# Designing a Helical Minibinder Against a DUF4440 Domain Protein

Target, a DUF4440 domain-containing protein from Bacteroidota (possibly one domain of it): MNKKNYFHIATAFIALSLFSVACSSPAPEEAAVPEAMQEPIAATPDMAAIKAEIQALEIAWAAADNAGDVAALLAFYTDDAVSMGGDSPMAVGKAAIQKEIEASMASRPAGTTVKYEVLDVFGNENTVTEVGKTTRMDASGKVISSGKYMAVWEKRDGKYLCVADISNNDSKEN

Starting binder, a 67-residue helical minibinder: MDDETAEIVIEVFQQLFENAMKNPDGDPAAEELLQKFIRIIYIAYGGKDERIMKLFMEVMKARKKKS

Predicted structure:
């Protein structure tokens, strides 16, 4: 099968490649470029693996929340993170976020627990936007409220940290 | 994008807008981060769902009129 227009296009790409390589490395003669190996210039992120990684973080987050571990909760955030929950004003930075966490813990009934479910993730390996659901249960395990959230994670030193999150409760007056 | 995910994004976006409008004299650094977060949502979802694109355009228009 002979595609004349394709050969024309291939020639143009070769010329652009030469232009892009300002300093010619030893161009391997055709035999050195395996057809199966094209330099993957930009790898498509493995979003399923990223989603699983974010879900594991949310499980750890829920565990910290359920244990009342303020320090562990704060460690999920960057120093300059932004958090907006429910009817609360926007909290900017760990000091403001800490005050919101402490107020939330002080106001909730004893034995209340939370669970977070990741619905979707977008972005790339370095910056991940998450959409998720929240379920809250009382001491008997009864669902007492549900909600939804979005979070933005940045990878720093191989570790995702939350740079922003926004959440609200589902309506109770249906 | 399925309808459940789109509805969550829309509601979070509305919350983001409402909180920004409650505090027009808010911290400038907080406003900058809020605008960055709005942009991240637009990039992530604005081209994937027409409902989200339309809502984003309405929010940005209303913010410009917040005199």
């Amino acid at each position: 099968m002979n595609k004349k227009n394709y050969f024309h296009i291939a020639t143009a790409f070769i010329a652009l490649s030469l232009f892009s390589v300002a300093c010619s490395s030893p161009a391997p003669e055709e035999a050195a470029v395996p057809e199966a190996m094209q330099e993957p210039i930009a790898a498509t992120p493995d979003m399923a693996a990223i989603k699983a990684e974010i879900q594991a973080l949310e499980i750890a987050w829920a565990a910290a929340d359920n244990a009342g571990d303020v320090a562990a909760l704060l460690a999920f955030y960057t120093d300059d993170a932004v958090s907006m929950g429910g009817d609360s004003p926007m909290a900017v930075g760990k000091a403001a976020i800490q005050k919101e966490i402490e107020a939330s813990m002080a106001s909730r009934p004893a034995g209340t627990t939370v669970k977070y479910e990741v619905l979707d993730v977008f972005g790339n390996e370095n910056t991940v936007t998450e959409v998720g659901k929240t379920t809250r249960m009382d001491a008997s395990g009864k669902v007492i409220s549900s909600g939804k959230y979005m979070a933005v994670w940045e990878k720093r030193d191989g570790k995702y940290l939350c740079v922003a999150d926004i959440s609200n409760n589902d309506s109770k007056e249906n | 994008m399925d309808d459940e995910t789109a509805e969550i994004v829309i509601e979070v976006f509305q919350q983001l807008f409402e909180n920004a409008m409650k505090n027009p004299d808010g911290d400038p650094a907080a406003e900058e981060l809020l605008q960055k977060f709005i942009r991240i949502i637009y990039i992530a979802y604005g081209g994937k769902d027409e409902r989200i694109m339309k809502l984003f355009m309405e929010v940005m228009k209303a913010r410009k009129k917040k005199s």

The site lay mostly on target β-strands. Its surface was largely greasy, built from residues such as V82, M84, V131, M150, V152 and I166, with the aromatic F122 at one side. Two basic residues, K133 and K148, added positive charge. Against it the binder laid two helices. Helix 1 used residues 4 to 19, with E4 and E11 facing the target's lysines. Helix 2 contributed F37, I40, I41, A44 and Y45.

Structures and binding effects alike were computed, with a structure prediction model judging each interface; nothing was measured. In each round, mutations were made to the best design so far, called the template.

## 1. T5I, N19Q and E32N

Binding-wise, the T5I, N19Q, E32N variant was predicted to be improved, and it became the template. In helix 1, T5 had touched only target V131; I5 reached L119, D120 and V131. Q19 kept N19's contact with target M84, and position 32, in helix 2, had no steady contact before or after. The binder also shifted in its pose. A likely reason for the gain is that I offers more greasy surface than T, though the three mutations were not separated.

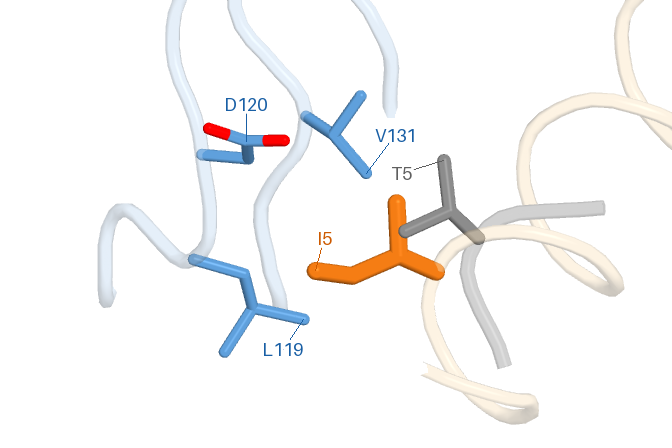
T5I in helix 1, with the old side chain gray, the new one orange and target residues L119, D120 and V131 blue. Each close-up shows one of several predicted models, with close polar atoms joined by dashes; the description keeps to bonds found in a majority of the models.

## 2. E4A, I8T and Q19K

What was modeled in this case was E4A, I8T and Q19K, all in helix 1, and together they appeared to impair predicted binding severely. The template stayed. Before the change, E4 paired with target K133 and touched L119, I8 lay against V131 and K148, and Q19 met M84. The model no longer settled on a trustworthy pose, so the new contacts cannot be read. Perhaps T8, smaller and more polar than I8, suited the greasy V131 less well.

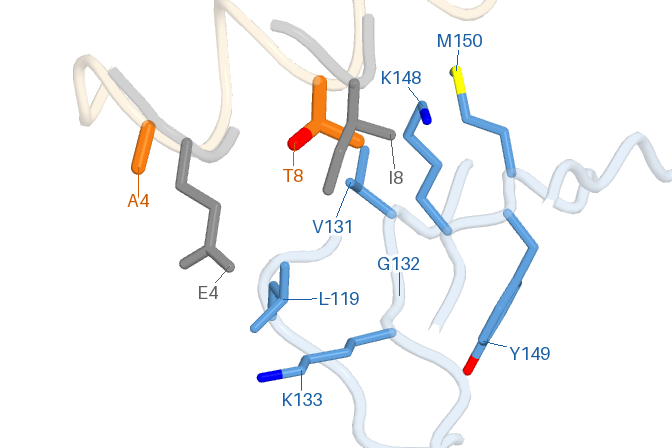
E4A and I8T in helix 1, near target residues including L119, V131, K133 and K148.

## 3. I40L and Y45S

The sequence containing I40L and Y45S was predicted to bind the target far more loosely, so the template was kept. Both positions are in helix 2. I40 had rested on target F122 and T129, while Y45 had hydrogen-bonded to D120 and lain against F122. Again the predicted pose was too uncertain to show what replaced these contacts. One plausible cause is the loss of Y45's aromatic ring, since S is small and polar, but I40L changed at the same time.

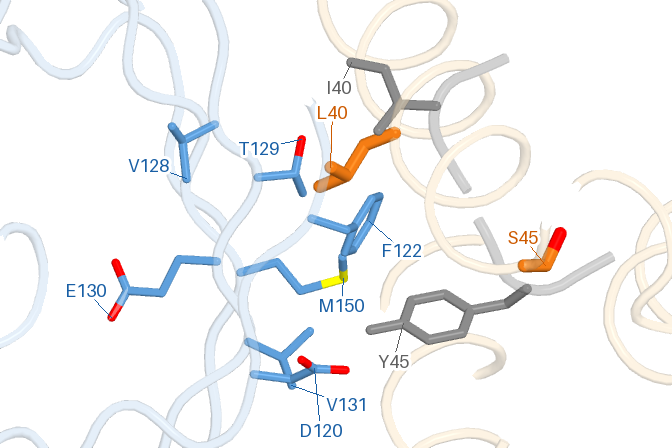
I40L and Y45S in helix 2, with the variant laid onto the earlier design's pose, near target residues including D120, F122 and T129.

## 4. E4D, L33V and A44L

Following E4D, L33V and A44L, the complex with the target was predicted to be less stable, and the template did not change. E4, in helix 1, had held its charge pair with target K133. In helix 2, L33 had made only light contact with V82, M90 and A164, and A44 had sat against F122. With no dependable pose for the variant, the cause stayed open. V33 is smaller than L33 and may have covered less of the greasy surface.

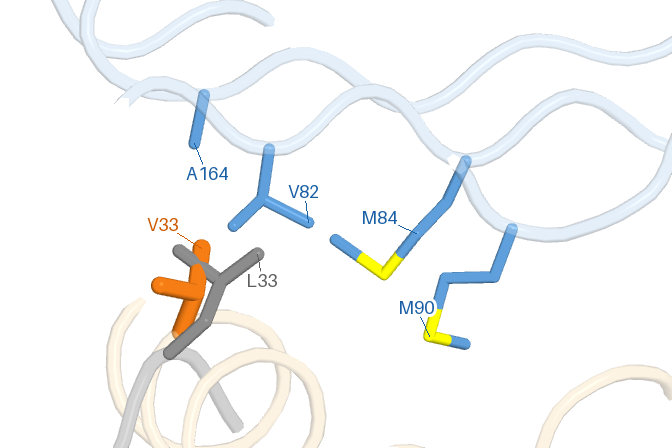
L33V in helix 2, near target residues V82, M84, M90 and A164.

## 5. V12I and I40R

When V12I and I40R were introduced, the complex with the target was predicted to be much tighter, and this variant became the template. I12, in helix 1, kept V12's contacts with target M150 and I166. In helix 2, I40 had touched F122 and T129, whereas R40 lay along T127 and V152. The pose shifted too: L34 and F37 both gained contact with M84, and F37 also reached D165, while Y45 left F122. The long R side chain may have suited the polar T127 beside greasy V152, but the pair was never split.

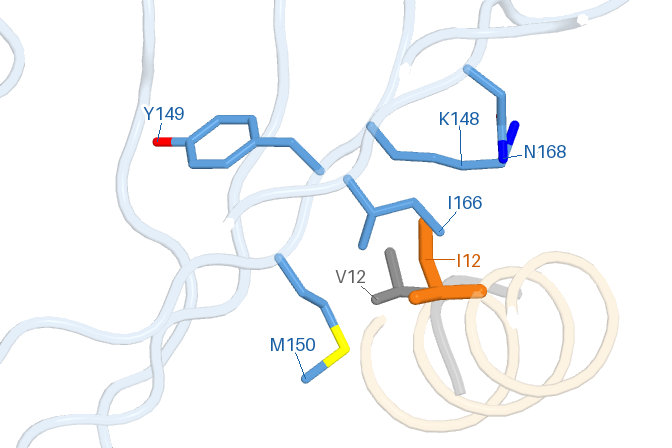
V12I in helix 1, near target residues including M150 and I166.

## 6. E4V and R39Q

Binding-wise, the E4V, R39Q variant was predicted to be about unchanged, and the template was retained. E4 in helix 1 had paired with target K133; V4 had no steady contact at all. R39, in helix 2, touched nothing on the target, and neither did Q39. The charge pair at the end of helix 1 therefore seemed to add little in this setting, perhaps because it was exposed to water.

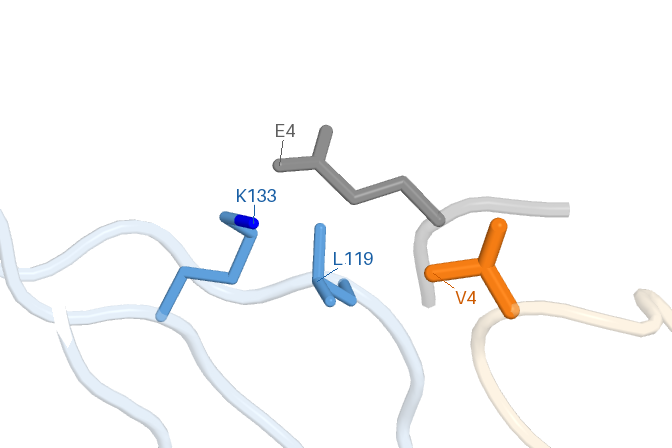
E4V in helix 1, near target residues L119 and K133.

## 7. Q19L and M60Y

What was modeled in this case was Q19L and M60Y, and the pair appeared to leave predicted binding to the target about unaffected. The template stayed in place. Q19, in helix 1, had touched target M84, and its side chain had hydrogen-bonded to the backbone of S88; L19 only grazed M84. Y60, in helix 3, came lightly near target F13, where M60 had made no steady contact. The pose also moved, with Q15 gaining M84 as L16 lost it. Such exchanges may have balanced out.

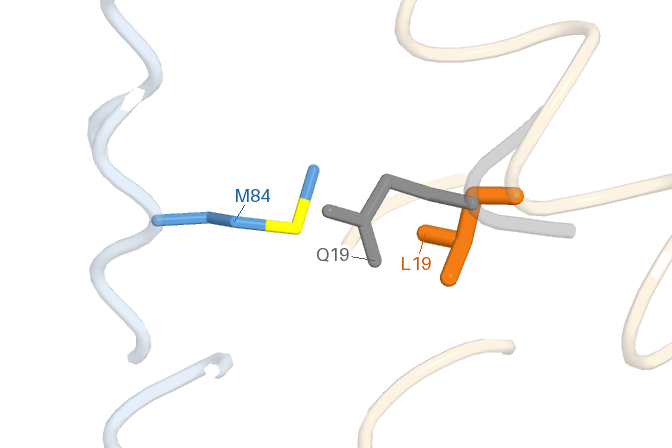
Q19L in helix 1, with the old binder laid onto the new pose, near target residue M84.

## 8. E11D and A44S

The sequence containing E11D and A44S was predicted to bind the target more loosely, so the template held. D11, in helix 1, kept E11's charge pair with target K148 and added a hydrogen bond to N168. In helix 2, A44 had touched F122 and T129, but S44 kept only F122. F37 meanwhile lost M84, A164 and D165. S is more polar than A, which may have suited F122 less well, though the shift in pose could matter as much.

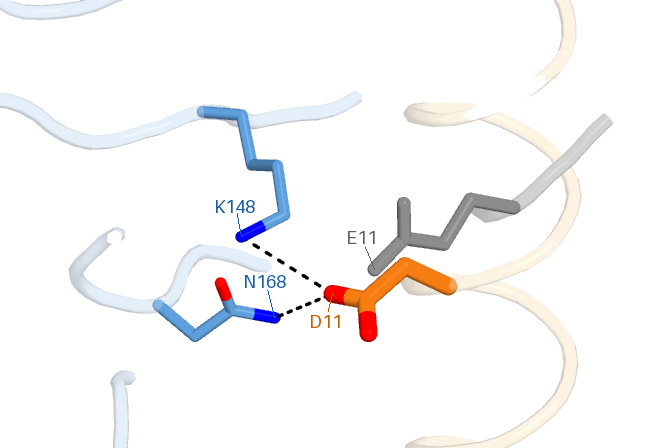
E11D in helix 1, near target residues K148 and N168.

## 9. E11L, I41V and K48V

Following E11L, I41V and K48V, the complex with the target was predicted to be less stable, and the template was not replaced. L11, in helix 1, still touched target K148 but could no longer pair with its charge. In helix 2, I41 had lain on M150, while V41 moved to F122; K48's slight contact with F122 disappeared. L34 and F37 also lost M84. The missing negative charge opposite K148 is a likely contributor, but three mutations were mixed here.

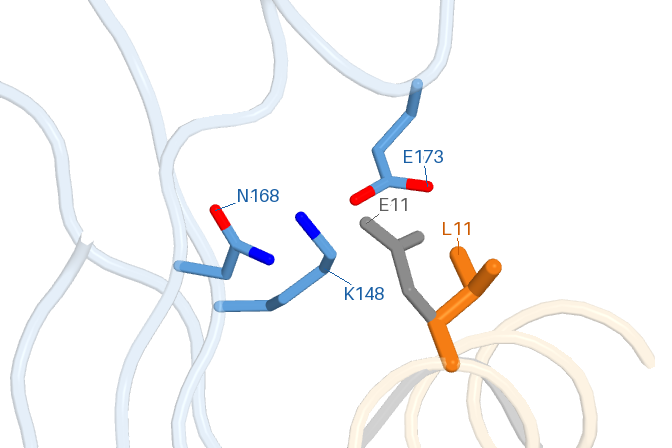
E11L in helix 1, near target residues K148, N168 and E173.

## 10. K36V and R40L

When K36V and R40L were introduced, the complex with the target was predicted to be much weaker. The template remained as it was. Both positions are in helix 2. K36 had formed a charge pair with target E154, and V36 had no steady contact. R40 had lain along T127 and V152, while L40 turned to target L16. Elsewhere I5 lost V131 and V9 lost M150. V cannot answer the negative charge of E154, which may explain part of the drop.

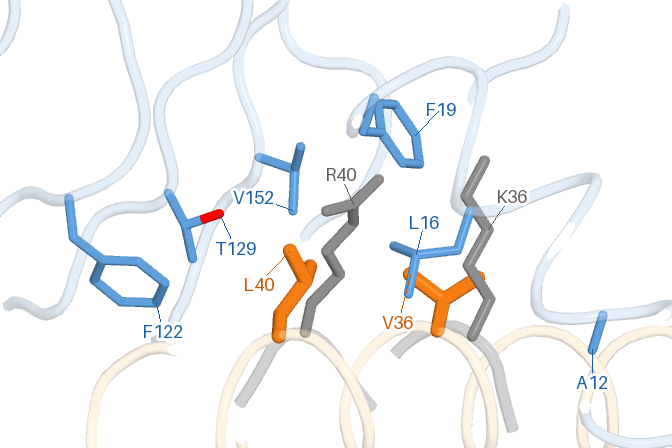
K36V and R40L in helix 2, with the old binder laid onto the new pose, near target residues including L16, T129 and V152.

## 11. I8K, A30I and K48D

Binding-wise, the I8K, A30I, K48D variant was predicted to be badly impaired, and the template was kept. In helix 1, I8 had lain against target V131 and K148. K8 gained a charge pair with D170, but it also sat beside K133 and K148. In helix 2, I30 touched M90 as lightly as A30 had, and D48 lost K48's faint contact with F122. Placing a positive charge beside two target lysines probably cost more than the pairing with D170 returned.

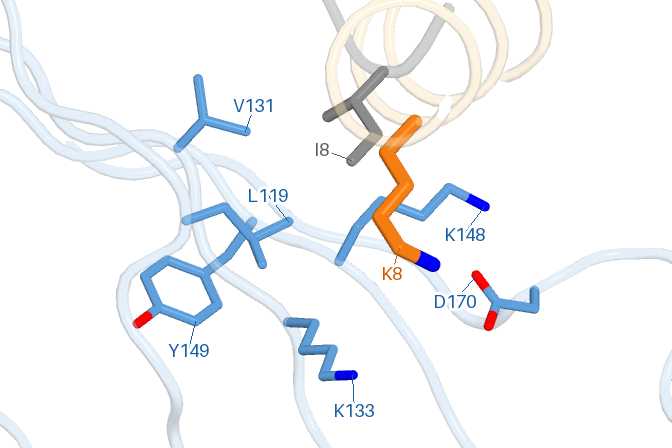
I8K in helix 1, near target residues including V131, K133, K148 and D170.

## 12. E11Y, F37E and R39Y

What was modeled in this case was E11Y, F37E and R39Y, and the set appeared to impair predicted binding to the target severely. The template stood. In helix 1, Y11 gave up the charge pair with target K148 and hydrogen-bonded to N168 instead. In helix 2, F37 had covered M84, V152, A164, D165 and I166; E37 kept only V152 and gained a hydrogen bond to T129. Position 39 touched nothing either way. A charged E is poorly suited to the greasy patch F37 had filled, a probable major cause.

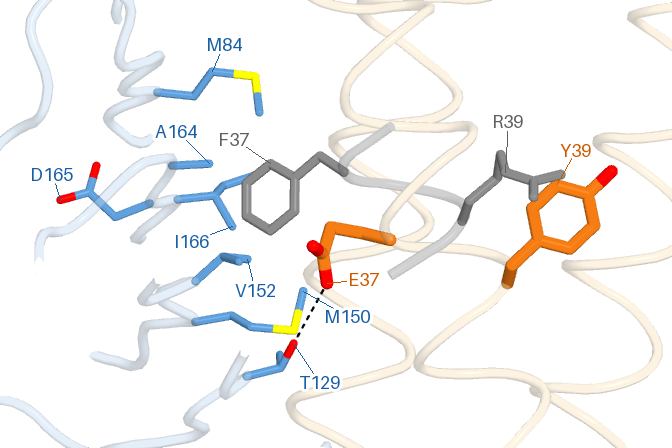
F37E and R39Y in helix 2, near target residues including M84, T129, V152 and I166.

## 13. I5V, R39Y and Y45H

The sequence containing I5V, R39Y and Y45H was predicted to bind the target more loosely, leaving the template in place. In helix 1, V5 exchanged I5's contact with target L119 for one with F122. In helix 2, Y45 had hydrogen-bonded to D120 and touched V131 and M150, whereas H45 met only F122. Y39, like R39, had no steady contact. H is smaller and more polar than Y, so it may have covered this greasy area less well.

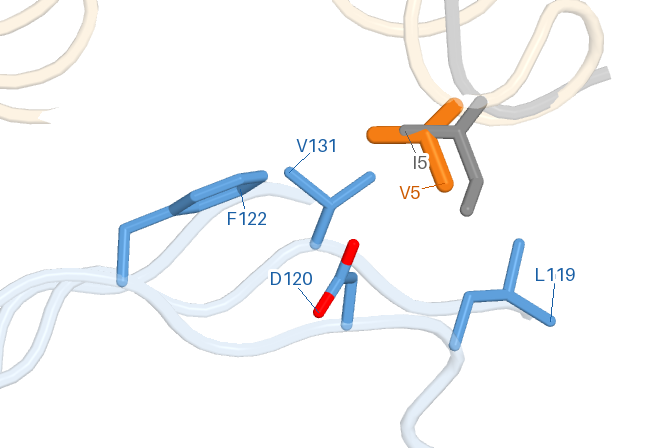
I5V in helix 1, near target residues L119, D120, F122 and V131.

## 14. N23D and R39L

Following N23D and R39L, the complex with the target was predicted to be more stable, and the variant became the template. Position 23 lies in a loop and position 39 in helix 2; neither had a steady contact with the target before or after. The contacts do not explain this gain, and the two mutations were not tested apart.

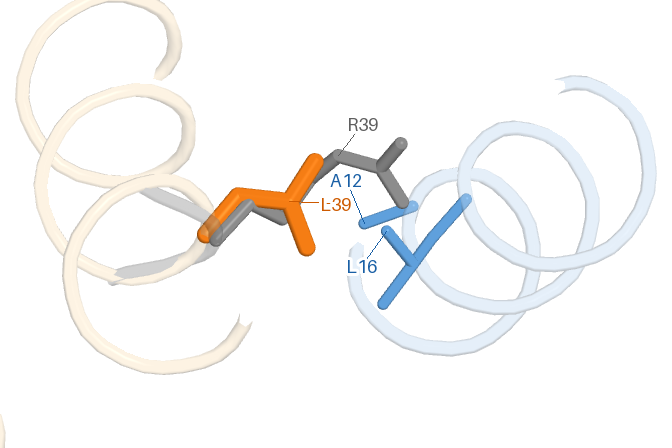
R39L in helix 2, with the old binder laid onto the new pose, near target residues A12 and L16.

## 15. I43A, Y45G and M60K

When I43A, Y45G and M60K were introduced, the complex with the target was predicted to be much weaker, so the template was unchanged. In helix 2, I43 had touched target F122, and Y45 had held D120, V131 and M150; A43 and G45 had no steady contacts. Position 60, in helix 3, had none before or after. L16 and L34 also lost contacts with M84 and M90. Removing two large side chains probably stripped away much of the greasy cover.

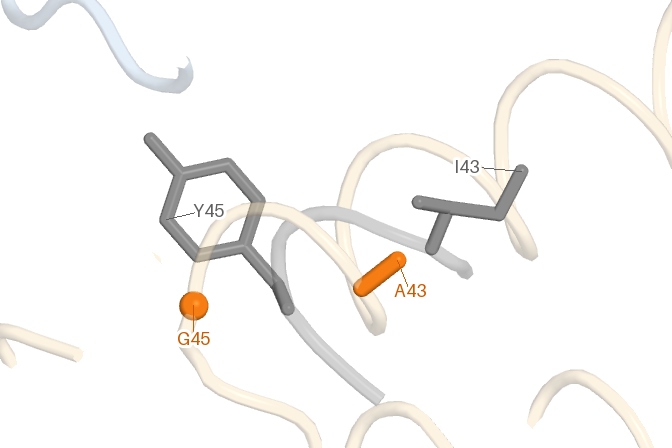
I43A and Y45G in helix 2, with the old binder laid onto the new pose and no target residue close enough to be drawn.

## The final design

The best design was the round 14 template. It carried T5I, V12I, N19Q, N23D, E32N, R39L and I40R, and was predicted to bind far better than the starting binder: MDDEIAEIVIEIFQQLFEQAMKDPDGDPAAENLLQKFILRIYIAYGGKDERIMKLFMEVMKARKKKS

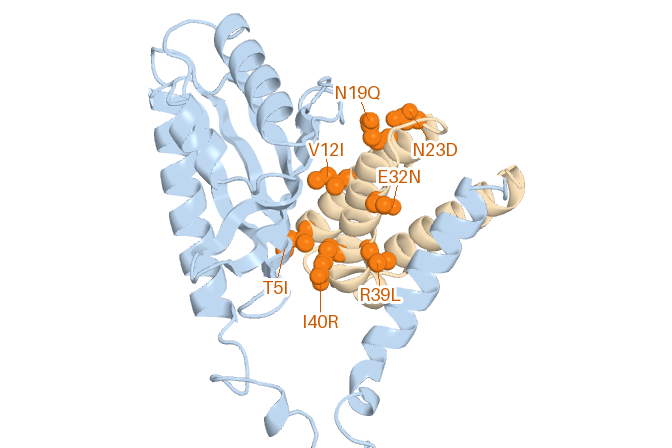
The whole final complex, with the target pale blue, the binder pale orange and the side chains that differ from the start shown as orange spheres.

## What this target wants from a binder

The predictions favor a two-helix binder that covers the target's strands with greasy side chains and places charge selectively. On helix 1, they favor I at binder positions 5, 8 and 12, facing V131, M150 and I166. At position 11 they favor E opposite target K148: D, L and Y all accompanied losses, though always with other mutations. Q15, never mutated, hydrogen-bonded to N168 and to the backbone of S167. E4 looked dispensable, since E4V with R39Q changed little.

On helix 2, F37 filled the greasy patch around M84, V152 and I166, and Y45 combined an aromatic ring with a hydrogen bond to D120. S, H and G at position 45 all came with losses. I43 and a small A44 suited F122. R40 did better than I40 alongside V12I, and R40L fared badly alongside K36V, so a long, charged side chain is the better guess there. K36 is worth keeping opposite E154.

The predictions advise against a positive charge at position 8, near K133 and K148, a negative charge at position 37, and trimming the large side chains at 43 and 45. Most of these lessons rest on mutations made together, so they are best tested one at a time.